Engineer: The target is a receptor-type protein kinase from Arthropoda, possibly just one domain of it: MSSISAQGVVERASAELTKRINGLGLRTSKHHVHSLPNLTVLSLSGCSKVTDDGVELIAENLPRLRSLDLSWCSRITDAALEYIACDLNNLEELTLDRCVHITDIGVGYISTMVSLSALFLRWCSQLRDFGLQHLCVMRSLQVLSVAGCPLLTSSGLSSLIQLRHLHELELTNCPGTSRELFDYLREHLPRCLIIE

The starting antibody Fv, with VH and VL each numbered sequentially, is: VH: QVQLVQSGAEVKKPGSSVKVSCKASGYTFTDFGISWVRQAPGQGLEWIGGINPIFGIANYNAKFQGRVTITVDKSTTTAYMELSSLRSEDTAVYFCARPGPGNFYNYMGVWGQGTTVTVSS VL: DIQMTQSPSSLSASVGDRVTITCKASQSIIKYLAWYQQKPGKAPKFLIYAASTLQSGVPDRFSGSGSGTDFTLTISSLQPEDFATYFCQQYFSTPSTFGQGTKLEIK

Predicted complex (target, then binder):
């Protein structure tokens, strides 16, 4: 499984793709040449200049990605999640921590990703209970974090019992949780590690 | 067999309140939400709101916010919808429904028989 | 709010006809679409969820299709008990909303 930084992505791209990636503020290294079509892991964590257009470019040109980290990419919106859902058909892990402009609509797009087994939505300040309803159809999901999401309530979180294959659920710093919720989740998901 | 049985027809004056009950049976009450939908004469269906019976947390269509209260009594497996400050345009058949698994935002798999509420002077 | 627009508003057909009813969403709802049948004086009867998945006990002559914004309910060979009003519902975004209905009449 190959893994490179955002800088390495540009070294394998066509001249046009390289210009578009450089326009996103990504940097390259001339000393590490890899095949972009075979890239399976990409982290753009902390790349605060990445936009929806940048995500579109990545999704179109890196179809073999299995893991994508967009943590702290504060400029992306639900449109970026649509591009990911449409083009990254092999994606197994998606990290969207502190993507403060995504909403329940974006989670709805993510819900169509049949390969996704791990989803991290820490500190997604606009995520509400309705977004959790979308996740309930994701039967392949094994790991979920919604830590620090301030608008989630016990009502929405209780629906996560439908994720029968879930073996890790992180709810740290969620003000909508309660002892009653944790007891309910542990009763209905006895093999799932509930992180409080 | 899953059933939702609603209280009987009501005739009300403008400005009053109505409380419709919905008794659920044939399933584990806390496994599903309860939603409320109304249908004015000759009109389509309109979602009012719903409730998660485990935690008693309800959400409402903004159109009804401030006039509607949805509650549950887990001991009797009964949901209630109370609509206040009634107007003639609130005349409708009121349905409770059990959504699909998860939450009250879902499709409506099982329906109560309906409760006719007539608001007239 | 997501608006659901059904076409046609009413439809006349004979027993044995193939009938198609459409439902258009004002924005993408992916496949979060349900269909209901309602006879006068009765509660709606649940037919289809996820655009195309038939509820248990619903006859095979009913089928649903579509994704995104455009959805279709098809009855392949109309039976006498199928004369009713049909509604679509989106459950993608709150508040959940219904189409205005399509009344299916004899002849």
């Amino acid at each position: 499984m190959s893994s490179i930084s955002a800088q390495g992505v540009v070294e394998r791209a066509s001249a046009e793709l390289t210009k578009r990636i450089n326009g996103l503020g990504l940097r390259t290294s001339k000393h590490h040449v890899h095949s972009l079509p075979n890239l399976t892991v990409l982290s753009l964590s902390g790349c605060s200049k990445v936009t929806d257009d940048g995500v579109e470019l990545i999704a179109e040109n890196l179809p073999r990605l299995r893991s994508l980290d967009l943590s702290w990419c504060s400029r992306i919106t639900d449109a970026a999640l649509e591009y990911i859902a449409c083009d990254l058909n092999n994606l197994e892990e998606l990290t969207l921590d502190r993507c403060v402009h995504i909403t329940d609509i974006g989670v709805g797009y993510i819900s169509t990703m049949v390969s996704l087994s791990a989803l991290f939505l820490r500190w997604c300040s606009q995520l509400r209970d309705f977004g959790l309803q979308h996740l309930c159809v994701m039967r392949s999901l094994q790991v979920l974090s919604v830590a620090g999401c301030p608008l989630l309530t016990s009502s929405g979180l209780s629906s996560l019992i439908q994720l029968r294959h879930l073996h890790e659920l992180e709810l740290t710093n969620c003000p909508g949780t309660s002892r009653e919720l944790f007891d309910y989740l542990r009763e209905h998901l006895p093999r799932c590690l509930i992180i409080e | 067999q899953v059933q939702l049985v609603q209280s009987g027809a009501e005739v009300k004056k403008p400005g009053s309140s109505v409380k419709v009950s919905c008794k659920a049976s044939g399933y584990t009450f806390t496994d599903f939400g309860i939603s409320w939908v109304r249908q004015a004469p000759g009109q389509g269906l309109e979602w009012i709101g719903g409730i998660n019976p485990i935690f008693g947390i309800a959400n409402y269509n903004a159109k009804f916010q401030g006039r509607v209260t949805i509650t549950v009594d887990k001991s009797t497996t009964t949901a209630y919808m109370e609509l206040s400050s009634l107007r003639s345009e609130d005349t409708a058949v009121y349905f409770c429904a059990r959504p699909g698994p998860g939450n009250f935002y879902n499709y409506m798999g099982v329906w109560g028989q309906g409760t006719t509420v007539t608001v007239s002077s | 709010d997501i608006q659901m627009t059904q076409s046609p508003s009413s439809l006349s057909a004979s027993v044995g006809d193939r009938v198609t009813i459409t439902c258009k969403a004002s924005q993408s709802i992916i496949k979060y679409l349900a269909w209901y049948q309602q006879k006068p004086g009765k509660a709606p009867k649940f037919l289809i969820y996820a655009a195309s998945t038939l509820q248990s006990g619903v006859p095979d002559r009913f089928s649903g299709s579509g994704s995104g914004t455009d959805f279709t309910l098809t009855i392949s060979s109309l039976q006498p008990e199928d004369f009713a009003t049909y509604f679509c519902q989106q459950y993608f975004s709150t508040p959940s909303t219904f189409g205005q209905g399509t009344k299916l009449e004899i002849k």

Analyst: Every structure and outcome here comes from a model that predicts and scores the interface, with nothing measured experimentally.

Engineer: What happens with VL phenylalanine 92 to tyrosine and VL serine 93 to tyrosine?

Analyst: The pair is predicted to bind far worse. VL Phe92 lies against target Ile105, Gly108 and His134, with its backbone hydrogen-bonded to His134, while VL Ser93 only grazes target Phe130. The variant has no reliable placement, so crowding by the larger side chains is only a guess.

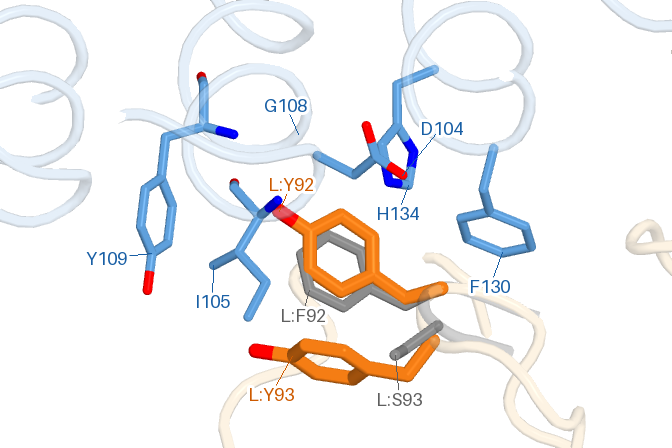
VL Tyr92 and Tyr93 overlaid on the earlier pose near target Ile105, Phe130 and His134, with old side chains gray, new ones orange and target residues blue. Only one of the repeated predictions is pictured each time, with dashes for its possible hydrogen bonds; some don't hold up in repeat predictions, and the text doesn't count them.

Engineer: And VH isoleucine 54 to asparagine with VH tyrosine 105 to histidine?

Analyst: That is strongly disfavored by the calculation. VH Ile54 rests on target Tyr184, and VH Tyr105 on target Phe130. More polar replacements may suit those aromatic partners poorly, but no dependable complex emerges to confirm it.

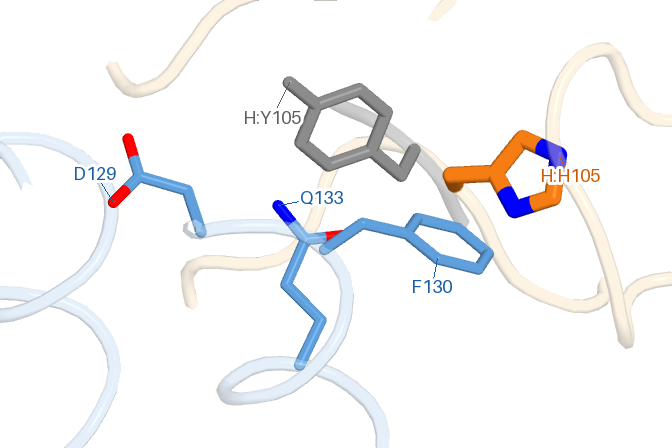
VH tyrosine 105 to histidine, beside target Asp129, Phe130 and Gln133.

Engineer: How about VH phenylalanine 55 to threonine and VL tyrosine 91 to tryptophan?

Analyst: By the score, it is far inferior. The VH Phe55 ring spans target Ser154, Ser158, Glu180 and Leu181, whereas VL Tyr91 just brushes target Phe130. Threonine probably cannot cover that patch, though the new arrangement is uncertain and tryptophan could also contribute.

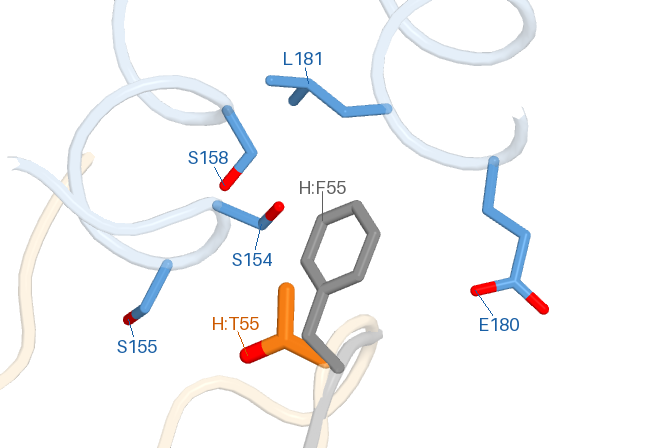
VH phenylalanine 55 to threonine, superimposed on the earlier pose by target Ser154, Ser158, Glu180 and Leu181.

Engineer: What does VL tyrosine 32 to arginine do alone?

Analyst: It is expected to reduce affinity sharply. VL Tyr32 hydrogen-bonds to target Ser111 and His134 and leans on that histidine. Arginine can donate hydrogen bonds too, but the model cannot place this variant with confidence, so the contacts leave the loss unexplained.

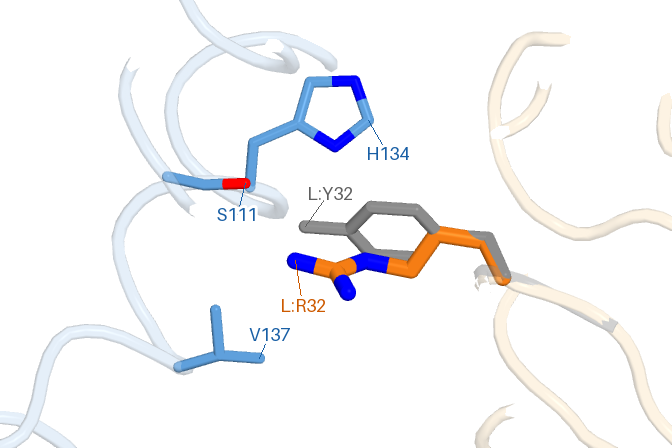
VL tyrosine 32 to arginine, laid over the earlier pose near target Ser111, His134 and Val137.

Engineer: This round has VH asparagine 103 to phenylalanine and VL phenylalanine 92 to tryptophan. How does it fare?

Analyst: Predicted binding is much worse. VH Asn103 has only marginal contact with target Gln133, Ser155 and Gly156, while VL Phe92 is already seated against target Ile105 and Gly108. Either larger ring might be hard to accommodate, but the resulting geometry is unresolved.

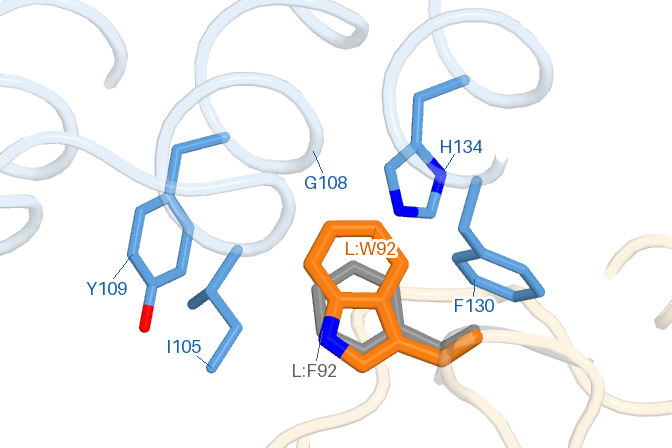
VL phenylalanine 92 to tryptophan, overlaid on the earlier pose with target Ile105, Gly108 and His134.

Engineer: What about VH phenylalanine 104 to methionine with VL isoleucine 30 to tyrosine?

Analyst: The calculation disfavors it heavily. VH Phe104 hardly reaches target Ser155, but VL Ile30 nestles against target Gly108, Tyr109 and Thr112. Tyrosine may be too large for that helical surface, although there is no trustworthy pose and neither substitution is isolated.

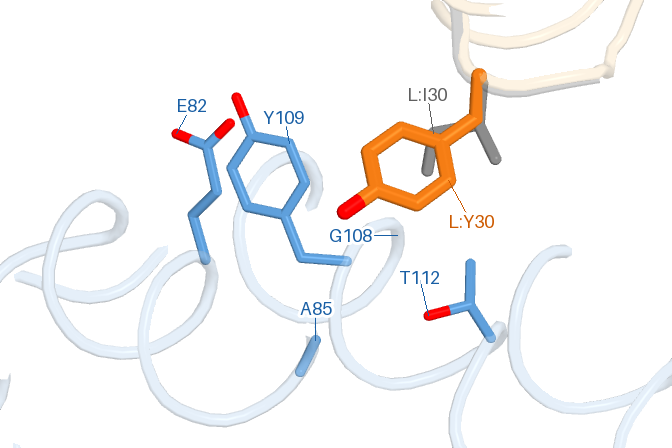
VL isoleucine 30 to tyrosine, placed on the earlier pose beside target Gly108, Tyr109 and Thr112.

Engineer: And VL phenylalanine 92 to tyrosine with VL threonine 94 to valine?

Analyst: This is far inferior by the score. VL Thr94 sits against target Phe130, and valine keeps its shape but removes its hydroxyl. No convincing pose shows the consequences. Both rounds containing VL Tyr92 do badly, hinting that an added hydroxyl fits poorly near target Ile105 and Gly108.

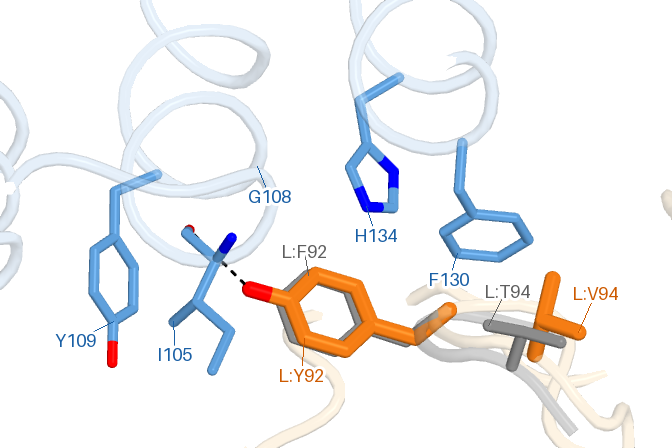
VL phenylalanine 92 to tyrosine and threonine 94 to valine, with target Ile105, Phe130 and His134.

Engineer: What comes of VL isoleucine 30 to methionine and VL tyrosine 91 to leucine?

Analyst: Expected affinity drops steeply. A longer, flexible chain replaces the branched one against target Gly108, Tyr109 and Thr112, and the ring skimming target Phe130 is gone. The model settles on no clear binding mode, leaving the cause open.

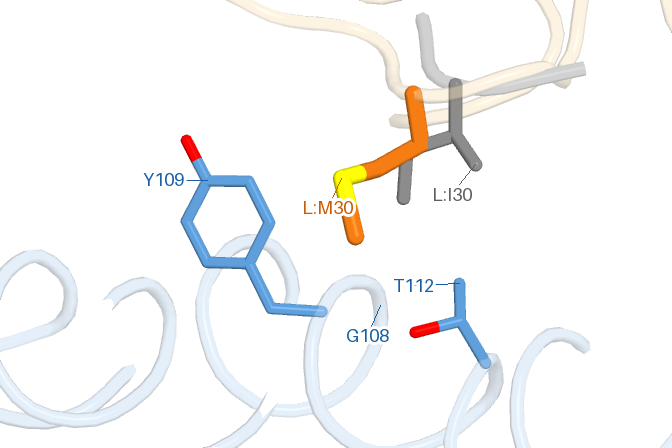
VL isoleucine 30 to methionine, near target Gly108, Tyr109 and Thr112.

Engineer: How about VH phenylalanine 55 to tyrosine plus VL serine 93 to methionine?

Analyst: It is predicted to bind much worse, so the starting sequence remains the working design. Tyrosine adds a hydroxyl to the ring lying on target Glu180 and Leu181, and methionine adds bulk near target Phe130. Either could disturb the fit, but the new contacts cannot be read reliably.

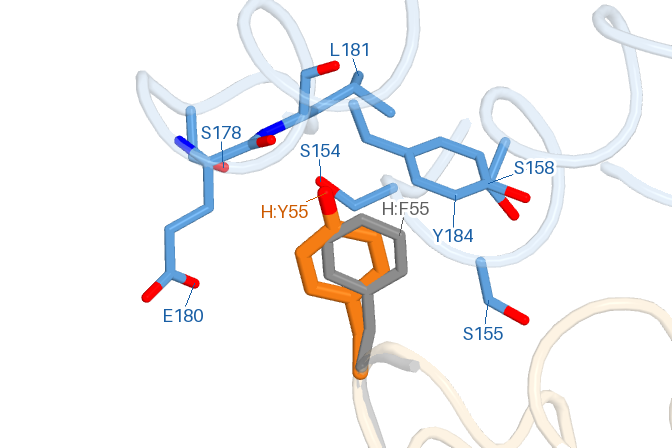
VH phenylalanine 55 to tyrosine, among target Ser154, Ser158, Glu180, Leu181 and Tyr184.

Engineer: What happens with VH isoleucine 54 to lysine and VH isoleucine 57 to valine?

Analyst: The pair is strongly favored by the calculation, and both enter the working design. VH Lys54 keeps the contact with target Tyr184 and adds a salt bridge to target Glu180. VH Val57 touches target Ser155 as isoleucine does, and VH Asp31 gains a hydrogen bond to target Tyr184. Lysine plausibly helps by offering a hydrocarbon stem to the ring and a charged tip to the acid, though its share is not isolated.

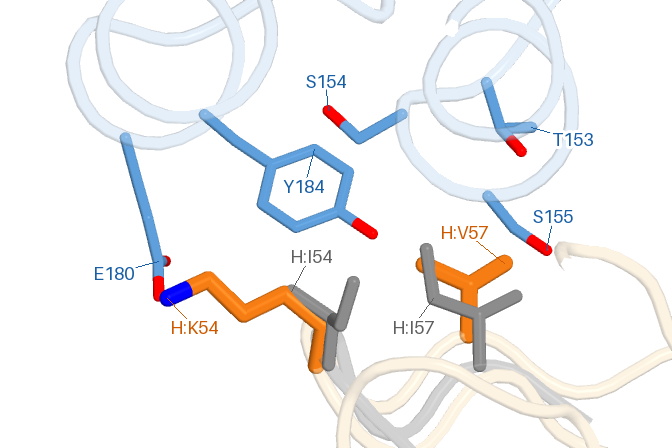
VH isoleucine 54 to lysine and isoleucine 57 to valine, with target Ser155, Glu180 and Tyr184.

Engineer: From there, what about VH lysine 54 to leucine and VL tyrosine 32 to methionine?

Analyst: They are expected to reduce affinity greatly. VH Leu54 still meets target Tyr184 but loses the Glu180 salt bridge. VL Met32 still meets target His134 but loses the hydrogen bonds to it and to Ser111. Nonpolar contact alone appears insufficient at one or both sites.

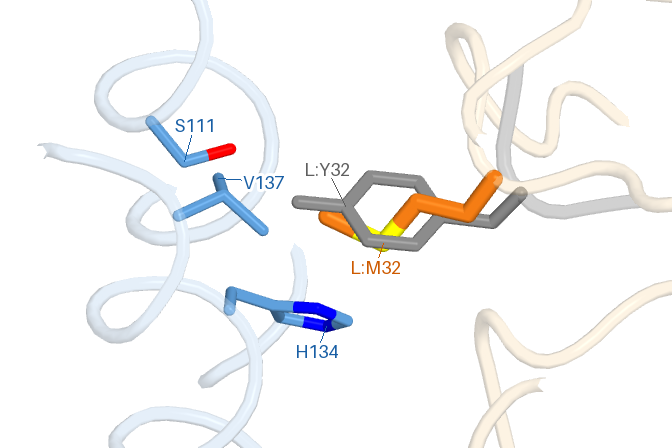
VL tyrosine 32 to methionine, beside target Ser111, His134 and Val137.

Engineer: And VL serine 93 to alanine with VL threonine 94 to glutamate?

Analyst: That is superior by the score, and both are carried forward. VL Glu94 stays against target Phe130 and forms a salt bridge with target Arg128, while VL Ala93 only skims target Ile105 and Phe130. The charge pairing is a plausible reason, but alanine may contribute.

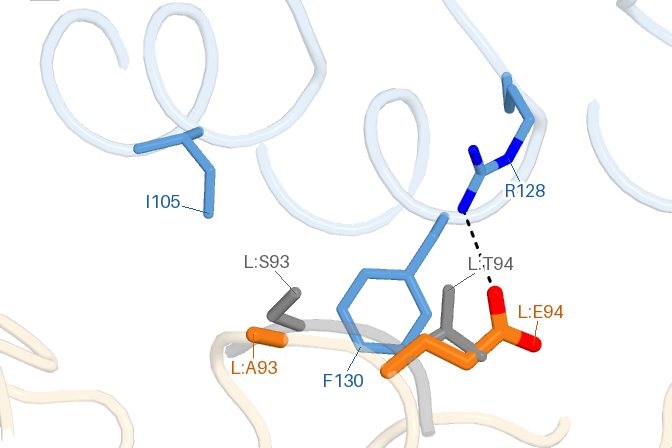
VL serine 93 to alanine and threonine 94 to glutamate, near target Ile105, Arg128 and Phe130.

Engineer: How do VL phenylalanine 92 to histidine and VL glutamate 94 to histidine fare?

Analyst: They are heavily disfavored by the calculation. The hydrophobic ring against target Ile105 and Gly108 becomes smaller and more polar, and the negative charge facing target Arg128 disappears. Either could matter, but the variant's placement is too uncertain to tell.

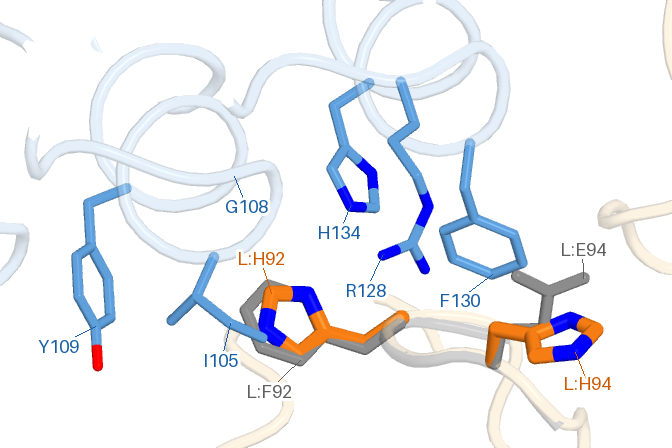
VL phenylalanine 92 and glutamate 94 each changed to histidine, overlaid on the earlier pose with target Ile105, Arg128, Phe130 and His134.

Engineer: What does VL isoleucine 30 to valine do?

Analyst: It is predicted to bind better and joins the working design. VL Val30 retains target Tyr109 but gives up Gly108 and Thr112, while VH Asn52 gains a hydrogen bond to target Ser155. The local contacts do not explain the gain, though a shorter side chain may let the whole Fv settle differently.

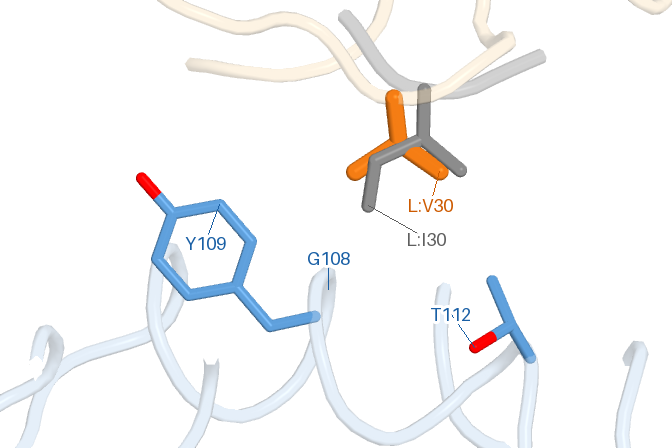
VL isoleucine 30 to valine, beside target Gly108, Tyr109 and Thr112.

Engineer: What about VH phenylalanine 55 to tyrosine with VL glutamate 94 to tyrosine?

Analyst: The score rates this far inferior. VH Tyr55 keeps target Ser154, Ser155 and Ser158 but loses Glu180, Leu181 and Tyr184. VL Tyr94 stays on target Phe130 without the Arg128 salt bridge. VL Tyr32 also loses its hydrogen bond to target His134. The bond from VH Asp31 to target Tyr184, by now absent from the working design, reappears but evidently does not compensate.

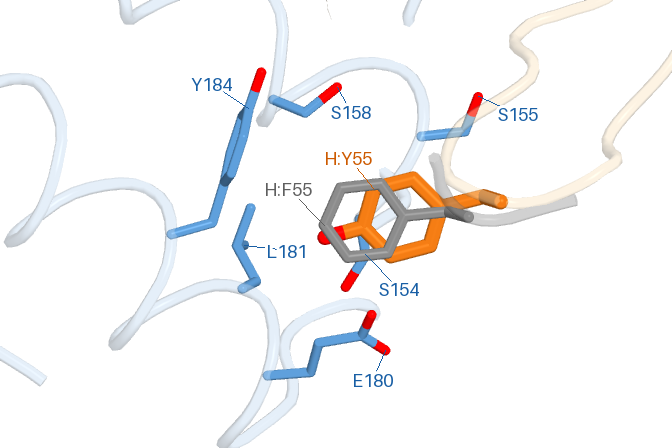
VH phenylalanine 55 to tyrosine, with target Ser155, Ser158, Glu180, Leu181 and Tyr184.

Engineer: And VH asparagine 52 to serine?

Analyst: Predicted binding is essentially unchanged, and the working design keeps asparagine. VH Asn52 hydrogen-bonds to target Ser158 and to the side chain and backbone of target Ser155. Serine merely rests against Ser155, which suggests those bonds bring little net benefit.

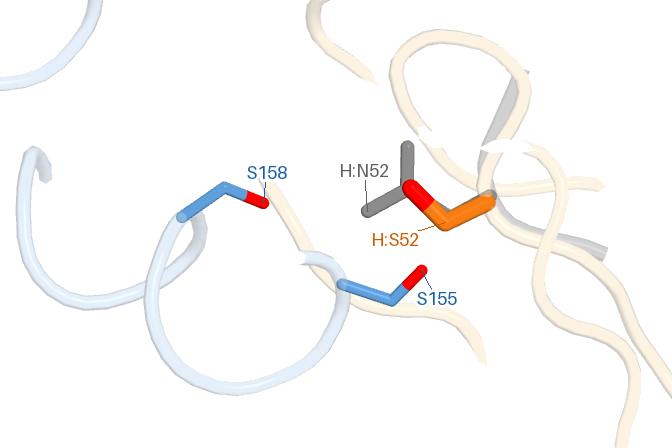
VH asparagine 52 to serine, near target Ser155 and Ser158.

Engineer: What happens with VL tyrosine 32 to arginine and VL serine 96 to valine?

Analyst: Together they are expected to enhance affinity, and both are kept. VL Arg32 preserves the contacts with target Ser111 and His134 and adds a hydrogen bond to the His134 backbone. VL Val96 reaches target Phe130, where serine has no lasting contact. Elsewhere, the VH Pro101 backbone bonds to target Gln133, VL Val30 meets target Thr112, and VH Phe55 leaves target Ser155. Arginine alone does badly in the starting design, so its effect seems to depend on VL Val96 or the intervening substitutions.

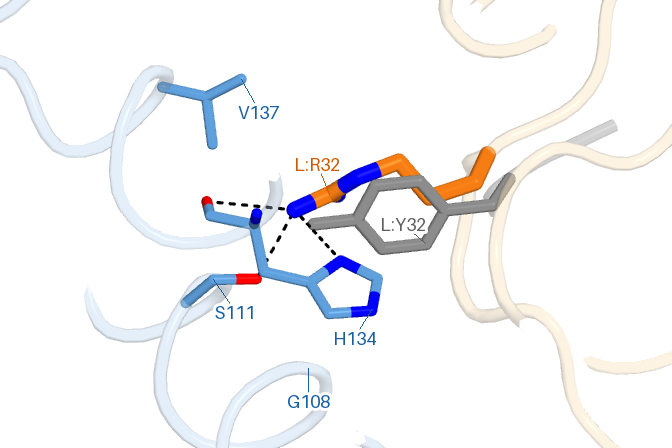
VL tyrosine 32 to arginine, with target Gly108, Ser111, His134 and Val137.

Engineer: Which design is best overall?

Analyst: The current working design, predicted to bind far better than the start. It carries VH Lys54 and Val57 with VL Val30, Arg32, Ala93, Glu94 and Val96: VH: QVQLVQSGAEVKKPGSSVKVSCKASGYTFTDFGISWVRQAPGQGLEWIGGINPKFGVANYNAKFQGRVTITVDKSTTTAYMELSSLRSEDTAVYFCARPGPGNFYNYMGVWGQGTTVTVSS VL: DIQMTQSPSSLSASVGDRVTITCKASQSIVKRLAWYQQKPGKAPKFLIYAASTLQSGVPDRFSGSGSGTDFTLTISSLQPEDFATYFCQQYFAEPVTFGQGTKLEIK

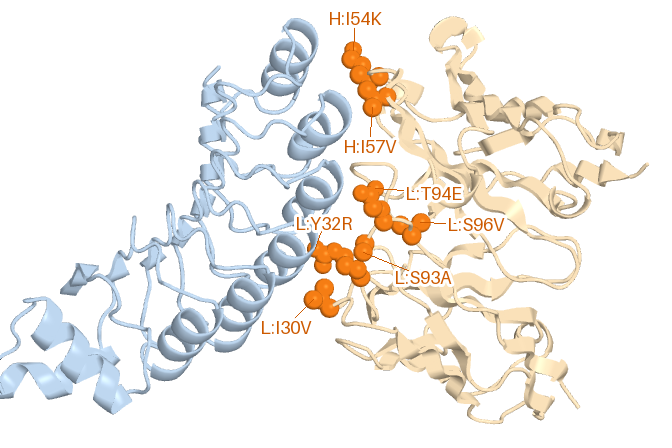
The whole final complex, with the target pale blue, the binder pale orange and side chains that differ from the start as orange spheres.

Engineer: So what does this target want from a binder?

Analyst: On VH, the predictions favor a long, positive side chain at 54 for target Glu180 and Tyr184, and phenylalanine at 55 across the adjoining helical patch. VH Val57 and Tyr105 cover target Ser155 and Phe130 respectively, the backbones of VH Pro101 and Asn103 bond to target Gln133, and VH 52 accepts asparagine or serine.

On VL, they favor a small branched residue at 30, phenylalanine at 92 against target Ile105, Gly108, Tyr109 and His134, and a hydrogen-bond donor at 32 for target Ser111 and His134, with arginine favored only in the later context. VL Glu94 and Val96 both meet target Phe130. In the final model, however, Glu94 lacks its bridge to target Arg128 and lies near the like-charged target Asp104, so the value of its charge is less certain.

The calculation disfavors variants that replace VH Phe55 or VL Phe92, even with other rings, lengthen VL 30, or make both VH 54 and VL 32 nonpolar. These warnings come from paired substitutions, so they apply most firmly to the combinations tried.